Side-chain chemistry at a surface of the thioesterase EntH

A surface that mixes exposed prolines and leucines with polar side chains poses an awkward problem: a binder must cover the nonpolar patches without stranding the neighbouring polar groups away from water. The site considered here, on the proofreading thioesterase EntH from Actinomycetes, is of this kind, and the starting design is a 94-residue minibinder that approaches it with two helices. All structures and binding effects described below come from computation, and none has been measured.

Target sequence: MSHTDTPTNPDSFNPLDLATLNGRSGALCHRMGITFTEATPTRFTATMPVEGNTQPYGLLHGGASATLAETVGSALAMHLAGPNRIAVGININATHHRAATHGNITATATPIAYSRNTATCHISITDEDQNLICTATLLTNLRNSTPKPHQNR

Starting binder: SGGEQAQMELKKRIIRETIEEYAAYAKQIAGDLDKELNLLAYLRGYLKILKGEVAEASGEDRRQLQELQAQLEQVIADLEASVRRSERARAAAQ

Here is the predicted structure of the unmutated complex.
């Protein structure tokens, strides 16, 4: 068994790689079972189970839907920002249309509008029968991700 | 419909601007082999997706997407040359 002192994997720059997206999605997404299943230049898709994400009466929690929407929408916006910028969320608006009680729900994010400084994404969430569970709009600001080194006054 | 055409125009604009951003980024990272290899893998995946978009499009949309594909292929070729140069530099330093 070799132990290597090679540098740890450098920052992955591949925002369309599903292994990278799922490996870097963070503790909340892992606890909620959010899994990215598609990433293209204009469409990101993820799934989440209803089980483990329910409100007290056993229906999918509306906040869980909003978290899923923000997760998928932010990933799309980060891609739109490009290699030298990041997307910073400003506002998410979620509308809940239908209860979900079991199985997986699927969120699909697509761009609505895109300019130098903003990206607006639409997210649709459906159940396994393609019923519309939730729609959301995510507004982000696109800004430089690498501050210049601090200079003396 | 008008909505579908507006979405196609947005898609083409996003693809064009993404290619331009990554072309500039490729120049910015020249000589950094690890970043160059990572970017090359990404752009090759992007090219595969763009080829799918071309195959599904028709008329003027297909022509414009083909032009974008050609631009991306050139960015990839330039990056491949830069990777070879960076590989040689790393080997020479060892």
């Amino acid at each position: 068994m070799s132990h290597t002192d090679t540098p740890t994997n450098p920052d992955s720059f591949n925002p369309l790689d599903l292994a990278t997206l799922n490996g870097r999605s963070g503790a909340l997404c892992h606890r909620m079972g959010i899994t990215f299943t598609e990433a293209t230049p204009t469409r990101f898709t993820a799934t989440m189970p209803v089980e483990g994400n329910t409100q007290p009466y056993g229906l999918l929690h509306g906040g869980a839907s909003a978290t899923l929407a923000e997760t998928v929408g932010s990933a799309l916006a980060m891609h739109l920002a490009g290699p030298n910028r990041i997307a910073v969320g400003i506002n998410i608006n979620a509308t809940h249309h239908r209860a979900a009680t079991h199985g997986n729900i699927t969120a699909t994010a697509t761009p609505i509008a895109y300019s130098r400084n903003t990206a607006t994404c639409h997210i649709s969430i459906t159940d396994e029968d393609q019923n519309l569970i939730c729609t959301a709009t995510l507004l982000t600001n696109l800004r430089n991700s690498t501050p210049k080194p601090h200079q003396n006054r | 419909s008008g909505g579908e055409q507006a979405q196609m125009e947005l898609k083409k604009r996003i693809i064009r601007e993404t290619i331009e951003e990554y072309a500039a980024y490729a120049k910015q990272i020249a000589g950094d082999l690890d970043k160059e290899l990572n970017l090359l893998a990404y752009l090759r995946g992007y090219l595969k997706i763009l080829k799918g978009e071309v195959a599904e499009a028709s008329g003027e949309d297909r022509r414009q997407l083909q032009e974008l594909q050609a631009q991306l292929e050139q960015v990839i070729a330039d990056l491949e040359a830069s990777v070879r140069r960076s590989e040689r530099a790393r080997a020479a330093a060892q």

In the starting model, the binder's first helix runs past the target's P111, Y114, L80 and P83, while its second lies along the target's N14 to L16, H79, T40 and P41. Each candidate is made from the best design so far, called the reference, and compared with it. All changes are in the binder.

1. The candidate changes I to Y at position 49, where the isoleucine of the second helix rests against the target's T40 and P41. Binding probably improves greatly, and this becomes the reference. Y49 keeps those contacts and hydrogen bonds to the target's T42, and the pose shifts, bringing the binder's L10 to target I112 and its E17 to target Y114. A broad ring plausibly covers the proline better than a branched chain does.

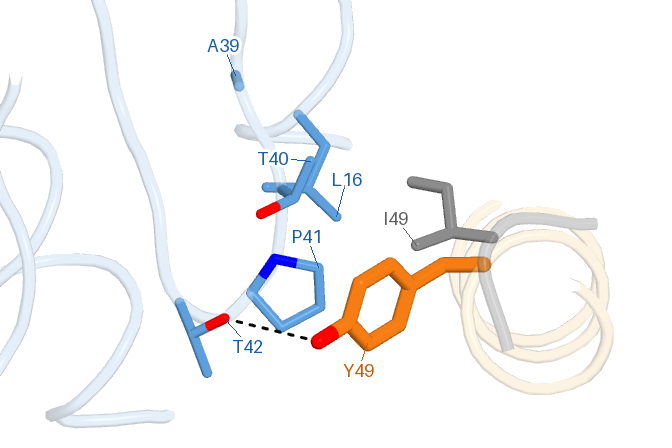
I to Y at position 49 beside the target's T40, P41 and T42, with the old side chain gray, the new one orange and target residues blue. The close-ups each come from a single predicted structure, whose polar contacts are dashed; some don't hold up in repeat predictions, and the text doesn't count them.

2. Two first-helix changes come together, I to F at position 14 and Y to F at position 22. I14 sits among the target's L80, P111 and Y114, and Y22 meets its F13, G82 and P83. The candidate is likely far looser than the reference, and no reliable pose emerges. A ring may crowd the space that I14 fills, though the lost hydroxyl at 22 could also matter.

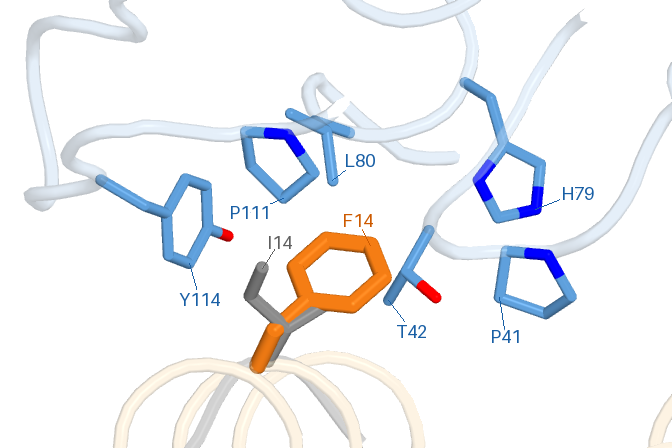
I to F at position 14, overlaid on the reference pose, near target L80, P111 and Y114.

3. Next come E to P at position 21 and L to I at position 39. E21 forms a salt bridge with the target's R85, while L39 only grazes its F13. The pair seems not to matter for predicted binding, and the reference stands. In a shifted pose, P21 lies against target P83 and I39 makes no lasting contact. The salt bridge appears dispensable, or else the new contacts offset its loss.

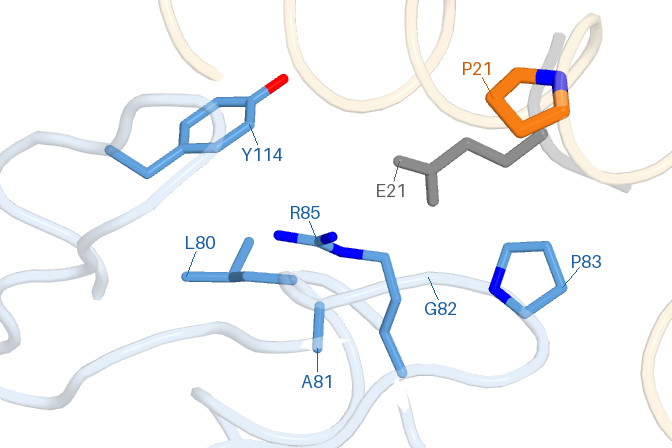
E to P at position 21, with target G82, P83 and R85.

4. The changes are E to Q at position 17, which lies against the target's Y114, and Y to S at position 22, which meets its F13, G82 and P83. The prediction points to a loss of affinity. Q17 still contacts Y114, but S22 scarcely reaches P83, and as the pose shifts the binder's Y42 loses target L16 and its hydrogen bond to H79. Removing the ring at 22 is a plausible cause, although it is not isolated.

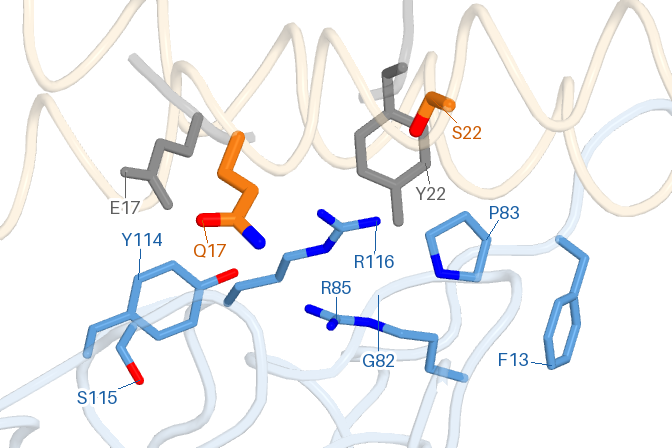
Y to S at position 22 and E to Q at position 17, with target F13, P83 and Y114.

5. In the second helix, G to M at position 45 accompanies Y to I at position 46. The glycine has no lasting contact, and the tyrosine rests on the target's P41. Binding probably improves, and both changes enter the reference. M45 reaches the target's L16 and D17, while I46 brushes its L16 and P41. Methionine may fill space that glycine left empty, perhaps helped by a smaller neighbour, but the credit cannot be divided.

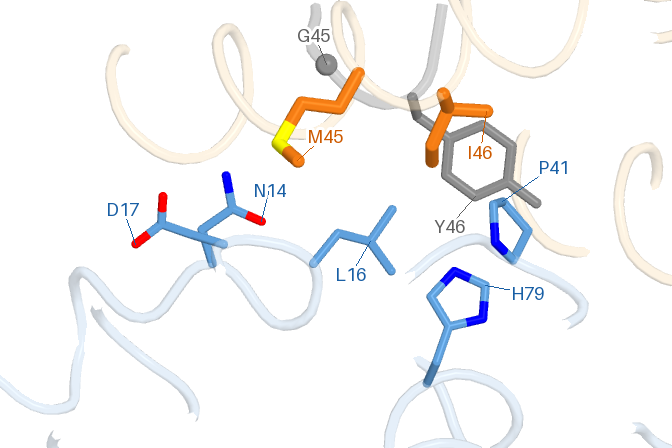
G to M at position 45 and Y to I at position 46, with target L16, D17 and P41.

6. This candidate carries N to T at position 38 and Y to E at position 49. N38 contacts the target's S12 and hydrogen bonds to its backbone; Y49 covers its T40 and P41 and bonds to T42. The binder is likely much looser than the reference, with no dependable placement. A carboxylate is probably a poor cover for proline, though the change at 38 may contribute.

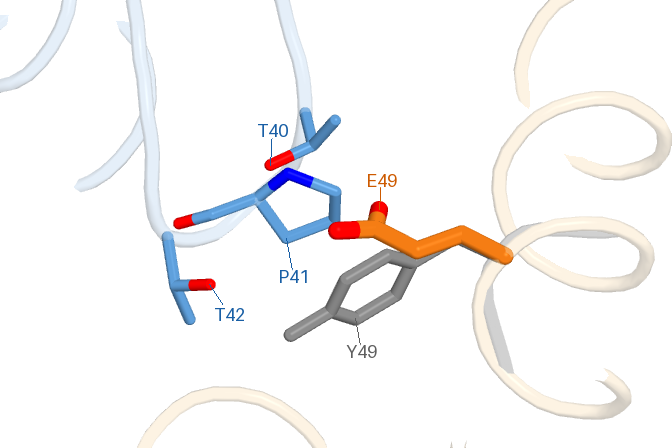
Y to E at position 49, overlaid on the reference pose, beside target T40, P41 and T42.

7. Here K to V at position 35 is paired with Y to R at position 49. K35 lies against the target's D11, and Y49 against its T40 to T42. The changes seem to hurt predicted binding severely, and the pose is again uncertain. Together with the preceding candidate, this suggests that charge of either sign suits position 49 badly, although neither substitution is tested alone.

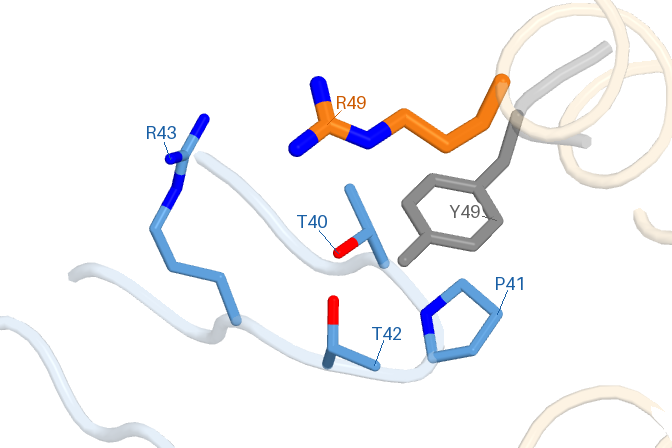
Y to R at position 49, with target T40, P41, T42 and R43.

8. The changes are E to W at position 21 and I to Y at position 46. E21 now only skims the target's A81 to P83, and I46 its L16 and P41. A large affinity loss is predicted, and the complex cannot be modelled with confidence. Earlier references accommodate Y46, so either tryptophan fits poorly at 21 or tyrosine now competes for room with the binder's M45.

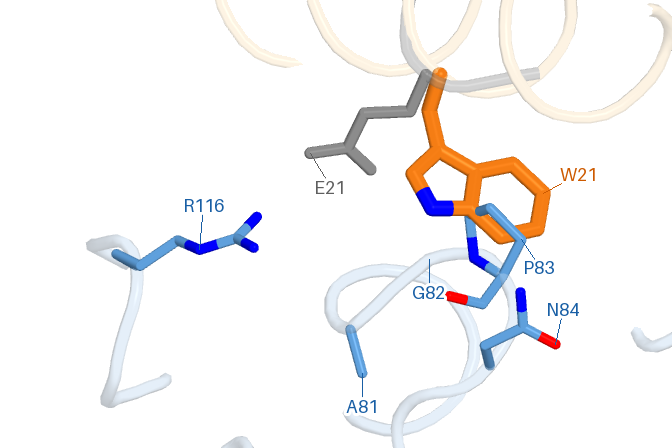
E to W at position 21, overlaid on the reference pose, near target A81, G82 and P83.

9. A single change, Y to F at position 49, removes the hydroxyl that bonds to the target's T42 from the ring covering its T40 and P41. Binding probably persists unchanged, and the reference keeps its tyrosine. F49 retains the T40 and P41 contacts without the hydrogen bond, which implies that the ring supplies most of the benefit.

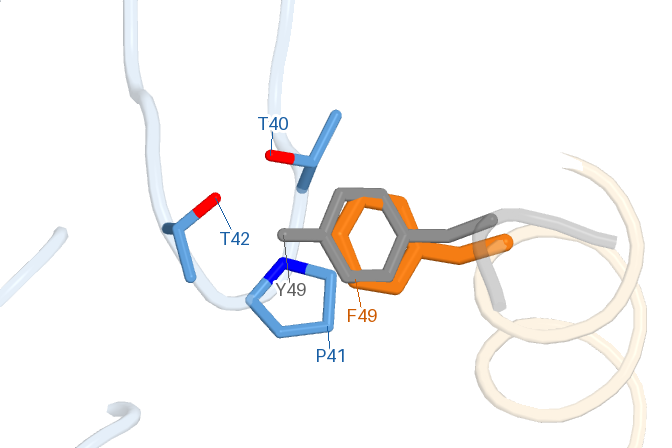
Y to F at position 49, with target T40, P41 and T42.

10. The candidate combines E to N at position 21 with I to E at position 46, replacing light contacts with the target's A81 to P83 and with its L16 and P41, respectively. It is likely far looser than the reference. N21 meets target P83, and E46 meets P41 while hydrogen bonding to target H79. The added contacts do not explain the loss; one possibility is the cost of removing water from a carboxylate in a largely nonpolar setting.

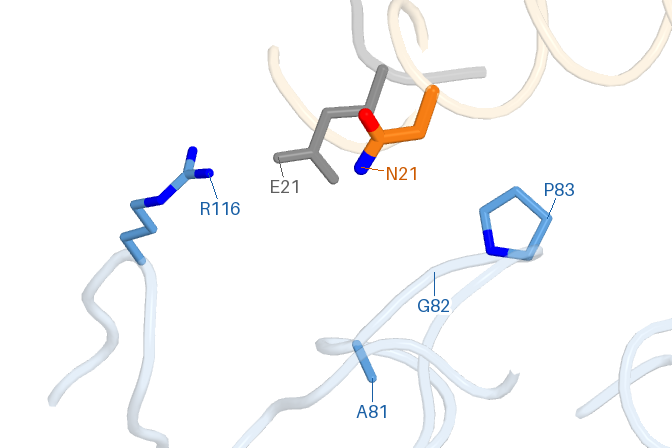
E to N at position 21, with target A81, G82 and P83.

11. Next are E to Q at position 21 and Y to H at position 22. The glutamate skims the target's A81 to P83, and the tyrosine rests on its G82 and P83. The pair seems to help predicted binding and is carried forward in a new reference. Q21 and H22 both lie against P83, and the binder's I46 settles onto target L16. A neutral amide and a compact ring may fit this loop more closely, though their separate effects are unknown.

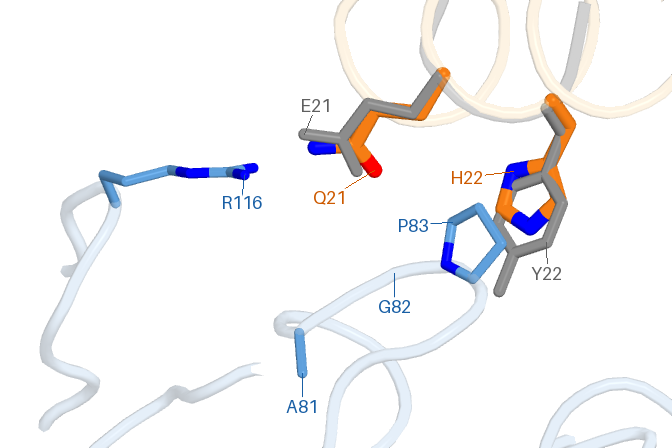
E to Q at position 21 and Y to H at position 22, with target G82 and P83.

12. The sole change is M to N at position 45, where methionine lies against the target's L16. An affinity loss is predicted. N45 makes only glancing contact with the target's N14 and L16, while the binder's I14 gains contacts with target P41 and T42. Because the change stands alone, it gives good reason to infer that L16 is better served by a long nonpolar chain than by a short amide.

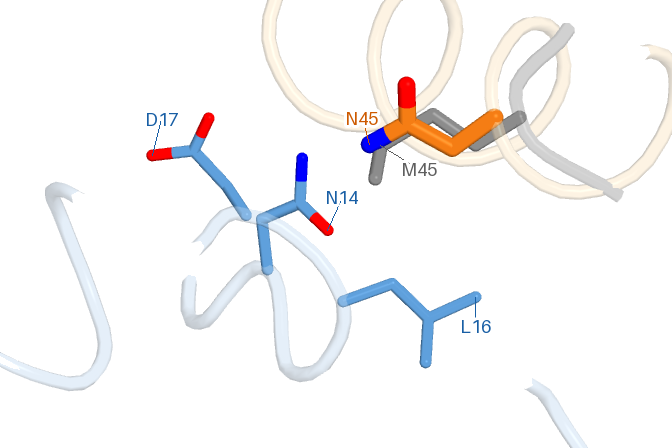
M to N at position 45, with target N14, L16 and D17.

13. N to H at position 38 comes with Y to I at position 42. N38 by now only grazes the target's S12, whereas Y42 spans its N14, P15, L16 and H79 and hydrogen bonds to that histidine. Binding probably deteriorates. H38 gains contact with target S12 to N14 and a bond to the F13 backbone, but I42 retains only N14. The gains at 38 apparently fail to replace the tyrosine's broad coverage.

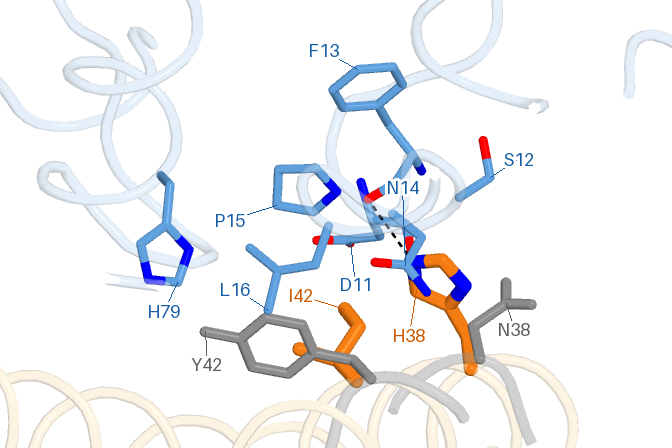
Y to I at position 42 and N to H at position 38, with target S12 to L16 and H79.

14. This candidate changes L to N at position 10 and M to T at position 45. L10 lies against the target's P111, I112 and Y114, and M45 against its L16. The binder is likely much looser than the reference. N10 hardly reaches P111, although T45 keeps L16 and hydrogen bonds to target N14. Both changes shrink a nonpolar side chain, and the new bond seems insufficient compensation.

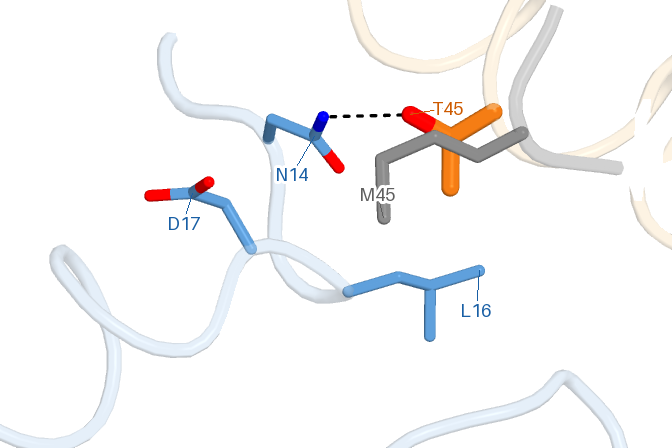
M to T at position 45, with target N14, L16 and D17.

15. L to P at position 10 is combined with Y to F at position 42. The leucine covers the target's P111, I112 and Y114; the tyrosine covers its N14 to L16 and bonds to H79. The pair seems to hurt predicted binding badly, leaving no trustworthy pose. Proline may distort the first helix, and phenylalanine cannot bond to H79 through a hydroxyl, so either could be responsible.

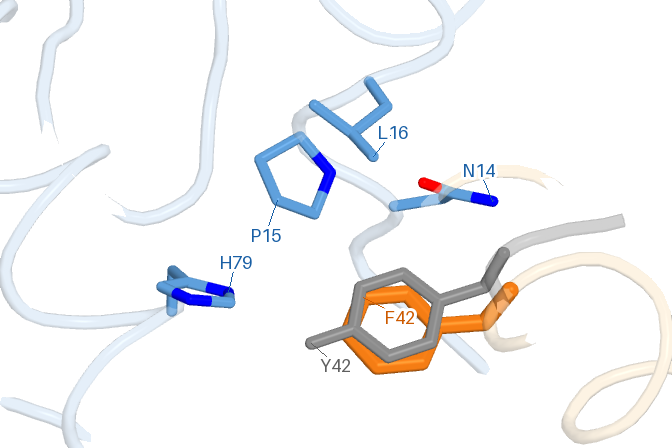
Y to F at position 42, overlaid on the reference pose, near target N14, P15, L16 and H79.

16. The changes are L to V at position 10, which contacts the target's P111, I112 and Y114, and Q to Y at position 21, which contacts its P83. The prediction is a large loss of affinity. V10 keeps only P111, and Y21 makes slight contact with P83. Valine may be too short to span the strand, although the bulky ring at 21 could share the responsibility.

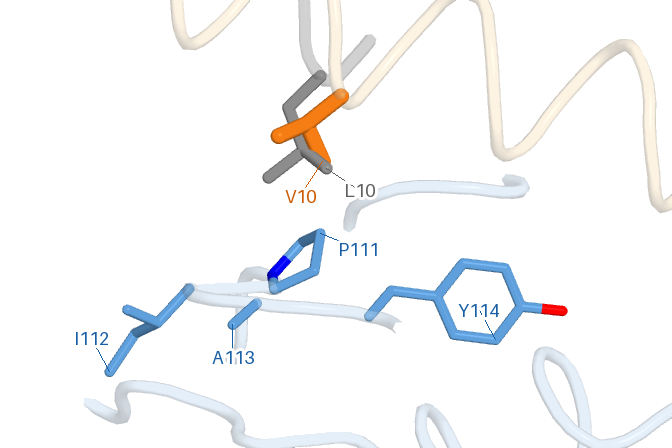
L to V at position 10, with target P111, I112, A113 and Y114.

The best design is candidate 11, which has a confidently modelled interface and is predicted to bind far better than the start. It carries Q21, H22, M45, I46 and Y49.

Final binder: SGGEQAQMELKKRIIRETIEQHAAYAKQIAGDLDKELNLLAYLRMILKYLKGEVAEASGEDRRQLQELQAQLEQVIADLEASVRRSERARAAAQ

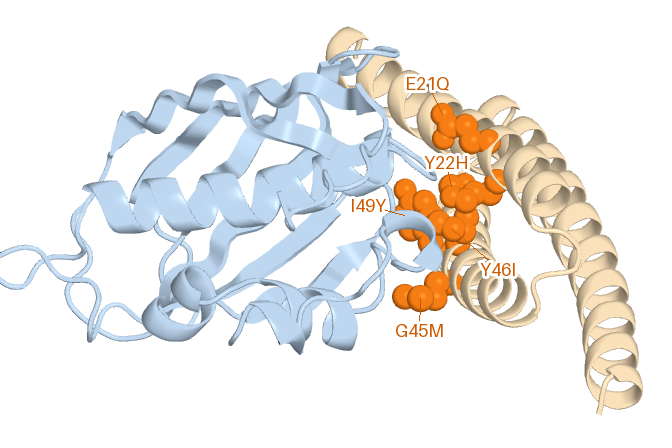
The final complex, with the target pale blue, the binder pale orange and side chains that differ from the start as orange spheres.

For the binder's second helix, the predictions favor an aromatic ring at 49 over the target's T40 and P41, with the hydroxyl optional, and a long nonpolar chain at 45 against target L16, accompanied by isoleucine at 46. They also favor keeping tyrosine at 42, where it links the target's N14 to L16 segment with H79. In the first helix, they favor retaining L10 and I14 against the target's P111 and Y114, with R13 and E17 hydrogen bonding to that tyrosine residue, and placing Q21 and H22 alongside Y25 at target P83.

The predictions disfavor a short polar residue at 45 and, less certainly because the changes come in pairs, charge at 49, glutamate at 46, shorter residues or proline at 10, serine at 22, and large rings at 14 or 21. Overall, the modelled interface appears to reward well-fitted cover of the target's prolines and leucines more than additional hydrogen bonds.